The target is a bacterial MBL fold metallo-hydrolase: MLTDAERGEAVLVDAPHFVKEEIEPELERKQCSLVGLLLTHGHYDHMGGAASIQKMEVPVWGHKDDRDLYEDPARMAPYAYPPGLELEAVHVDHWIDEGDSFELMGLNWKVRHTPGHCPGNVYFYVPQLESVFVGDTLFAGGIGRWDLPGGDGELLQQMIKQRIYSLDEGVKVFPGHGPQTTVGQEKATNPYVQG

The starting binder is a nanobody, numbered sequentially along its chain: AVQLQASGGGFVQPGGSLRLSCAASGFTFSDYTMGWFRQAPGKEREFVSAINWLGDKTYYADSVKGRFTISRDNSKNTVYLQMNSLRAEDTATYYCAADDFKGDGSVRFQYWGQGTQVTVSS

Predicted starting complex, target first:
């Protein structure tokens, strides 16, 4: 979650289960209102809490190629859904696509479509923060799974090279899982995709 | 006990071909994504190729694209690596590995076999 105390605003990228309960104390402490939920892709571990956030009257952004996952997240349940969690569909308010940009919280959010882990994965690049939120494409020392339904390993490799590794090497990478890294570090050392 | 047994290595001239096999036991083979890695002396282990549990999705390192083909036969609990147009830089010990598709968003190989040596020399 990103916050701006002077504006009293916050933006959330992805919404795992129980994210509402995790962020509400911080929103109250910083006196911020959540002004957007940006979804990188439609797998349950990134959208499972999105309906709860939307009920707070927060608009939701996502890519149309994951619409079937946003409308029916149980489609992925056979592939590693933790038992006992409810999968609630979310309504995407703003369908985003390759090359879109928008302003939230006084920041410029630039979208690129980066399929391969799933059909509708996008990244959100914020030039003012020298930061990119990549979902499940590039990890510190790894790459996203390409072997699940909707995955495409060759496409994932192409998207990382063409759309992530083309960013400045100092850009911080915030993956969907694991620690942050940089474009430069992964270009030099990633064992699955070289720059 | 999980076991992965790689075989089919040997000596081959540049431009030649070899087919590696990896026989698996001790787990339900059809639940696992399988991969090949290689390691030359004095170098770090390098990813080569992987194939999902159904055999319908594959991934190749750039250095082997168009020359190597990964395949599997779930009825024989075996993954294969067909290596064509071999080059001196393909000389390495080749390892097979296995990962289940349980969901942290990445492919991470938890089980490793013993290697088979491939030597490409004129």
């Amino acid at each position: 979650m990103l916050t701006d105390a002077e504006r009293g605003e916050a933006v959330l990228v992805d919404a795992p289960h129980f994210v509402k309960e995790e962020i509400e104390p911080e929103l109250e402490r910083k006196q911020c209102s959540l002004v957007g939920l940006l979804l990188t892709h439609g797998h349950y571990d990134h959208m499972g809490g999105a309906a709860s956030i939307q009920k707070m009257e927060v608009p939701v952004w996502g890519h149309k190629d994951d619409r079937d996952l946003y409308e029916d997240p149980a489609r992925m349940a056979p592939y590693a859904y933790p038992p006992g969690l409810e999968l609630e569909a979310v309504h995407v308010d703003h369908w985003i696509d390759e090359g879109d940009s928008f302003e939230l919280m006084g920041l410029n959010w630039k979208v690129r479509h980066t399929p391969g882990h799933c059909p509708g994965n996008v990244y959100f690049y914020v030039p003012q923060l020298e930061s990119v939120f990549v979902g499940d494409t590039l990890f510190a020392g790894g790459i996203g799974r390409w072997d699940l339904p909707g995955g495409d390993g060759e496409l994932l490799q192409q998207m990382i090279k063409q759309r992530i590794y083309s960013l400045d090497e100092g850009v911080k990478v915030f993956p969907g899982h694991g620690p942050q890294t940089t474009v430069g570090q992964e270009k030099a050392t990633n064992p699955y995709v070289q720059g | 006990a999980v076991q992965l047994q790689a075989s089919g290595g040997g000596f081959v001239q540049p431009g030649g071909s070899l087919r590696l096999s990896c026989a698996a036991s001790g787990f339900t083979f059809s639940d696992y994504t399988m991969g090949w890695f290689r390691q030359a002396p004095g170098k770090e282990r390098e990813f080569v190729s992987a194939i999902n549990w159904l055999g319908d999705k594959t991934y190749y390192a750039d250095s082997v694209k168009g020359r190597f083909t990964i395949s599997r036969d779930n009825s024989k609990n075996t993954v294969y690596l067909q290596m064509n147009s071999l080059r001196a830089e393909d000389t390495a010990t080749y390892y097979c590995a296995a990962d289940d598709f349980k969901g942290d968003g990445s492919v991470r190989f938890q089980y490793w076999g013993q290697g088979t040596q491939v030597t490409v020399s004129s």

All structures and outcomes here are computed predictions, untested by experiment.

We begin with T33I, D104Q and S106G. The binder's T33 hydrogen-bonds to target D147, and D104's backbone to target H177. S106 rests against target F139, its backbone bonding to target R145. With these changes, predicted binding weakens sharply. Q104 keeps its bond, but I33 and G106 only graze the target, and binder N52 loses its hydrogen bond to D147's backbone. The missing bonds probably matter, and we keep the starting design.

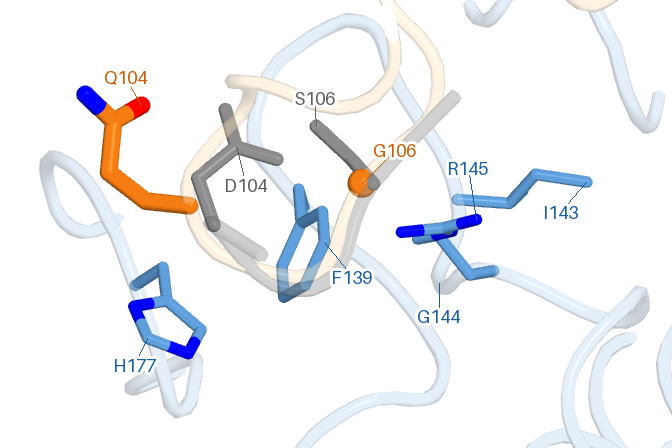
S106G and D104Q (old side chains gray, new orange) beside target F139, R145 and H177 (blue). Throughout, dashed lines are the polar contacts of just the one model drawn; the description keeps to bonds found in a majority of the models.

Next come S106D, V107E and R108D. Binder S106 contacts target F139 and R145, while V107 leans on that arginine and R108 brushes it. Once these changes are made, the binder is expected to grip far more loosely. E107 gains a salt bridge to R145 but sits near the target's acidic D147, and D106 lacks serine's backbone bond. Repulsion may offset the attraction, since this arginine has an acidic neighbor.

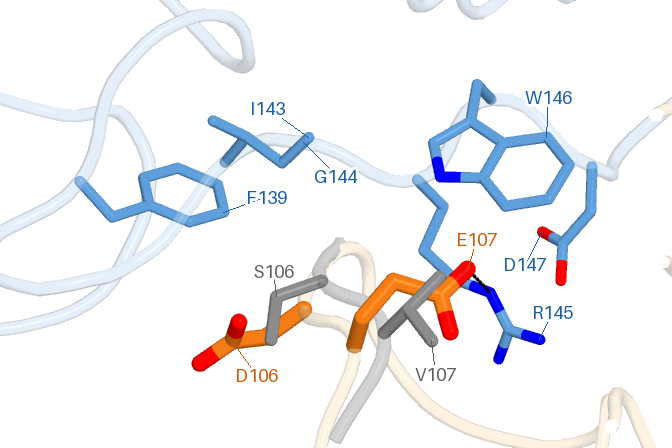
V107E and S106D beside target F139, R145, W146 and D147.

Now take N52V, D99E and G105L. The binder's N52 bonds to the backbone of target D147, D99 forms a salt bridge with target R145, and G105 pairs with R145 backbone to backbone. Once these are introduced, the nanobody becomes a much weaker binder in the model. It cannot be placed reliably, so its new contacts are unknown. Disturbing these polar anchors together may be too much.

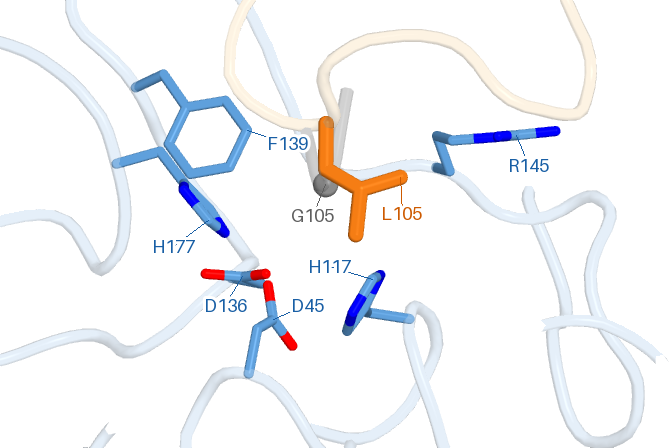
G105L beside target D45, H117, D136, R145 and H177.

Consider D100T, D104Y and V107L. The backbones of binder D100 and D104 bond to target R145 and H177 respectively, and V107 lies against R145. The model says the interface stays about as strong. Y104 reaches target D45 and Y81, and L107 adds target W146, but positions 100 and 106 lose their bonds to R145. Gains and losses plausibly cancel, and the starting design stays.

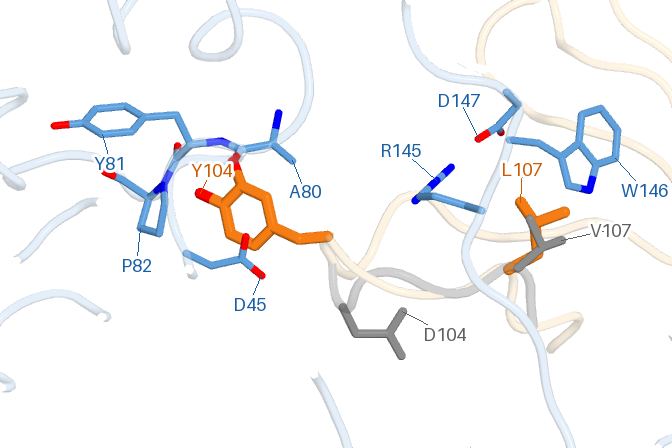
D104Y and V107L beside target D45, Y81, R145 and W146.

The next variant carries F101L, G103D and V107I. Binder F101 sits against target Y79 and L148, G103 skims target Y44 and A80, and V107 touches target R145. Predicted engagement of the target intensifies. I107 spreads across target R145, W146 and D147, and D103's backbone bonds to R145 in place of D100's, while L101 makes only light contact. Broader packing by the larger isoleucine may help, though no change is isolated. All three carry forward into the best design so far.

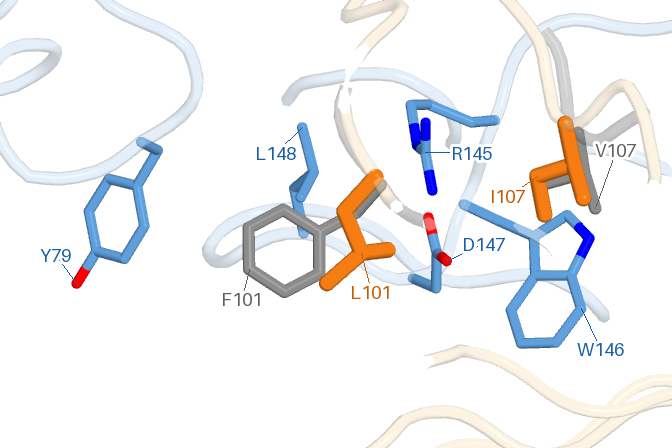
V107I and F101L beside target Y79, R145, W146, D147 and L148.

On that background come G105V, S106T and F109Y. Binder G105 and S106 bond through their backbones to target R145, S106 also touches target F139, and F109 grazes target Y192. With these changes, predicted binding holds steady. V105 keeps its bond and meets target F139 and H177, T106 bonds to the backbone of target I143 instead, and Y109 stays marginal. This looks like an even trade, and it is not kept.

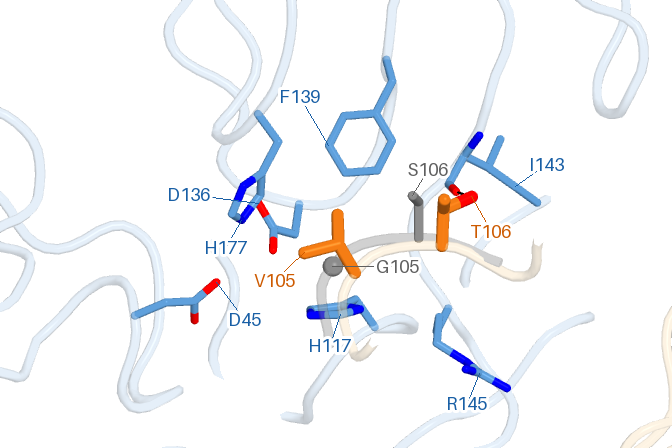
G105V and S106T beside target F139, I143, R145 and H177.

What about T33D, L101V and D104R? Binder T33 bonds to target D147, L101 lightly touches target A80, R145 and D147, and D104 rests on target Y44 near D45. Once these are made, the modelled grip is far looser than that of the best design so far. No dependable pose emerges. One suspect is D33, which would put a negative charge beside the acidic D147.

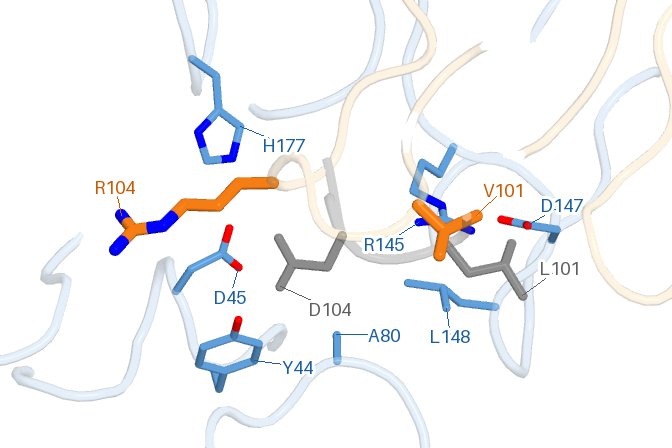
D104R and L101V beside target Y44, D45, R145 and D147.

Then we have T33S, I51P and F109E. Alongside T33's bond to target D147, binder I51 and F109 just reach target W146 and Y192 respectively. Once these are introduced, the nanobody is predicted to become a far weaker binder. Its placement is too uncertain to read contacts from. Proline could distort the strand leading into the binder's CDR2, but that is conjecture.

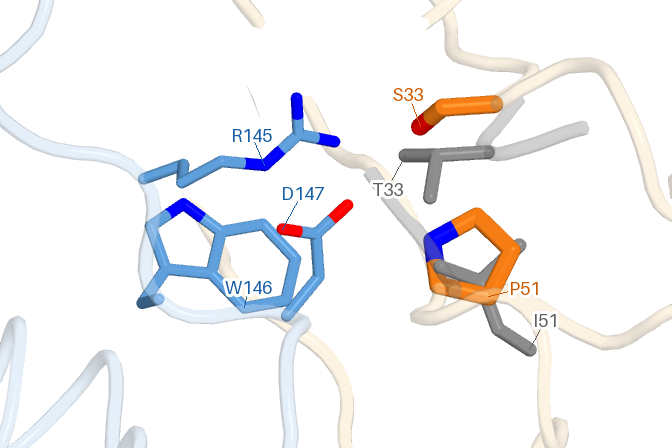
T33S and I51P, laid onto the earlier design's pose, beside target R145, W146 and D147.

We turn to A50L, K57M and D104A. Binder A50 and K57 both press on target W146, with K57 also touching target D147 and bonding to G151's backbone. D104 contacts target Y44. The model says this combination greatly weakens the interface. The binder shifts: M57 moves to target L148 and P149, A104 only skims target H177, and binder F47 leaves target Y192. L50 still meets W146, so its extra bulk, together with the lost lysine bond, may displace the binder.

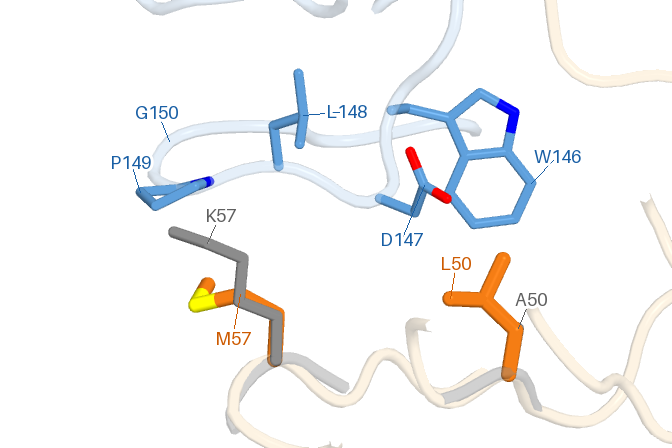
K57M and A50L, with the old binder laid onto the new pose, beside target W146, L148 and P149.

Next are Y59F, L101F and D104E. Binder Y59 lies across target I143, W146, G153 and Q157 and bonds to Y192's backbone. L101 brushes target R145, and D104 sits by target Y44 and D45. Computed engagement persists essentially unchanged. F59 keeps the packing without the bond, F101 settles on R145, and E104 still faces D45's like charge. The ring at 59 may matter more than its hydroxyl. None of these carries forward.

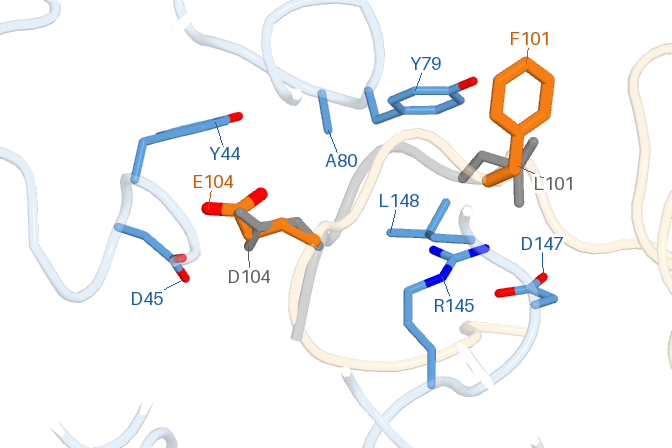
D104E and L101F beside target Y44, D45, Y79 and R145.

Now consider D103K, G105V and I107Y. Binder D103 and G105 make backbone bonds to target R145, and I107 covers target R145 through D147. With these changes, predicted binding falls steeply. Both bonds disappear, V105 touches target H177, and Y107 leaves isoleucine's site, merely grazing target Y192. Since G105V was tolerated in other company, suspicion falls on the bulky tyrosine or on a lysine near the positive R145.

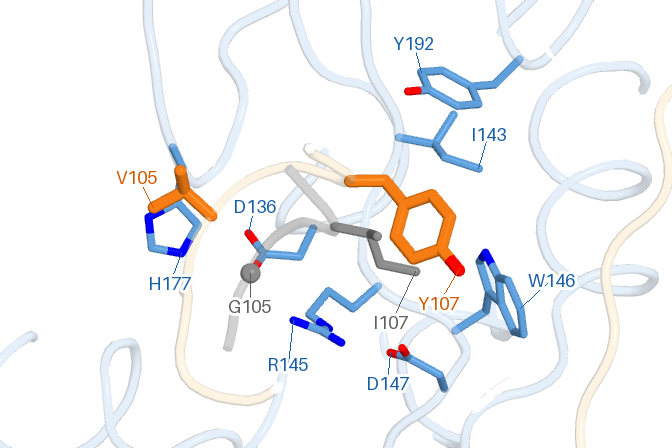
G105V and I107Y beside target R145, W146, H177 and Y192.

Another variant combines N52T, L101I and F109S. Binder N52 packs against target D147 and bonds to its backbone, while L101 and F109 touch the target only faintly. Once these are made, the binder is expected to hold on much more loosely. The model finds no trustworthy pose, so contacts cannot explain the result.

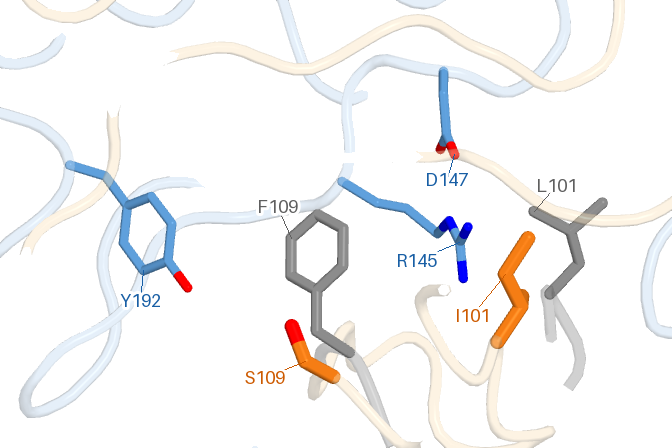
L101I and F109S, laid onto the earlier design's pose, beside target R145, D147 and Y192.

We move to K102R, D104I and S106H. Binder K102 has no lasting contact, D104 lies on target Y44 near D45, and S106 contacts target F139 and R145. Once these are introduced, the nanobody becomes a tighter binder in the model. I104 nestles against target H43, Y44, D45 and M76. H106 keeps serine's contacts and adds target H177, while R102 just reaches target A80. Trading charge repulsion for packing at 104 is a plausible reason, though not separately tested. All three join the best design so far.

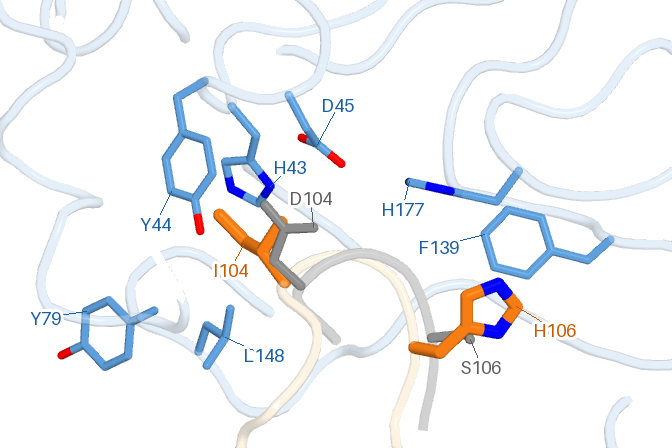
D104I and S106H beside target H43, Y44, D45, F139 and H177.

From there we try D99Q, G105Y and H106W. All three binder residues hold target R145, D99 by a salt bridge and the others by backbone bonds, and H106 also touches target F139 and H177. The model says these changes weaken the interface. Y105 rests on H177 and W106 on F139 and target G142, but those links to R145 vanish, as does binder D103's. Aromatic packing apparently cannot replace that polar network.

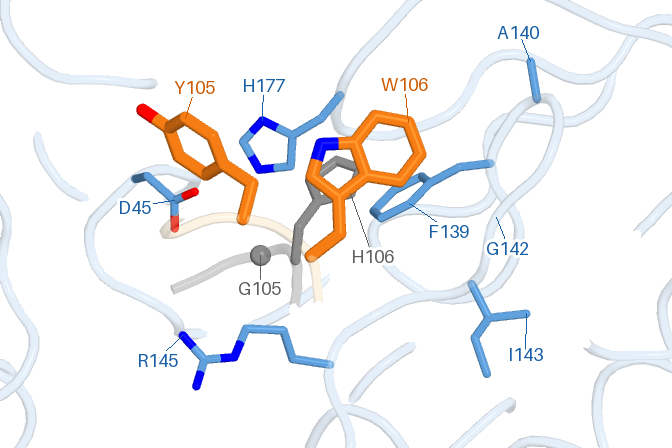
G105Y and H106W beside target F139, G142, R145 and H177.

Now take K57R, I104V and G105S. Binder K57 contacts target W146, D147 and G151, I104 covers the patch around target Y44, and G105 bonds to target R145. Predicted engagement wanes markedly. Yet R57 keeps lysine's contacts, and S105 keeps its backbone bond while adding bonds to target D45, D136 and H177. V104 loses target D45 and M76. Reduced packing or the cost of burying a hydroxyl may contribute, but the contacts do not explain so large a drop.

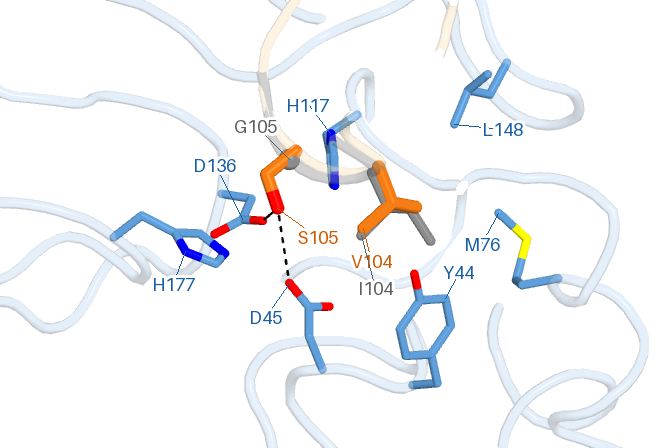
I104V and G105S beside target Y44, D45, M76, D136 and H177.

Then come W53K, D100E and H106S. Binder W53 lies against target Y79, D147 and L148, D100 has no stable contact, and H106 engages target F139, H177 and R145. With these changes, predicted binding improves. Neither K53 nor E100 holds the target, S106 keeps only the backbone bond to R145, and binder N52 loses its hydrogen bond. Binder L101, however, now packs against Y79 and L148, perhaps taking over from the tryptophan. That only partly explains the gain. All three changes are kept.

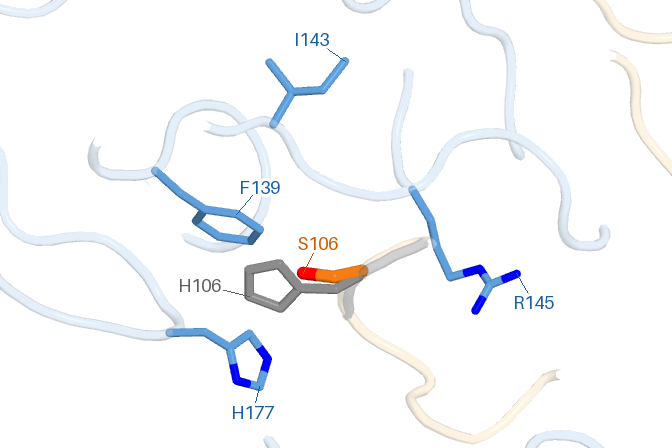
H106S beside target F139, I143, R145 and H177.

That variant is the best overall, with a confidently modelled interface and far better predicted binding than the start. It carries W53K, D100E, F101L, K102R, G103D, D104I and V107I, with position 106 back at serine.

Its sequence is: AVQLQASGGGFVQPGGSLRLSCAASGFTFSDYTMGWFRQAPGKEREFVSAINKLGDKTYYADSVKGRFTISRDNSKNTVYLQMNSLRAEDTATYYCAADELRDIGSIRFQYWGQGTQVTVSS

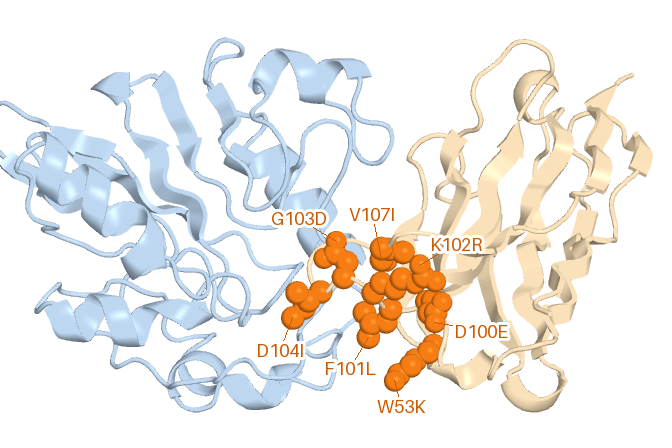
The final complex, with the target pale blue, the binder pale orange and side chains that differ from the start as orange spheres.

So what does this target want? The predictions favor a binder that surrounds target R145, W146 and D147. R145 takes a salt bridge from binder D99 and bonds from the backbone at 103, 105 and 106. W146 and D147 are held between the binder's small A50, polar T33 and N52, long K57 and aliphatic I107.

Around that core, the predictions favor isoleucine at binder 104 for the patch at target Y44, leucine at 101 for target Y79 and L148, and an aromatic ring at 59 against W146. The binder's framework contributes too, with F47 on target Y192, D62 pairing with target K161, and D62 and K65 bonding to target Q157.

They disfavor added acids at binder 33 or 107 near target D147, extra bulk at 50, and large aromatics at 105 through 107 that come at the expense of bonds to R145. Because the changes always came in groups, each of these preferences remains an inference.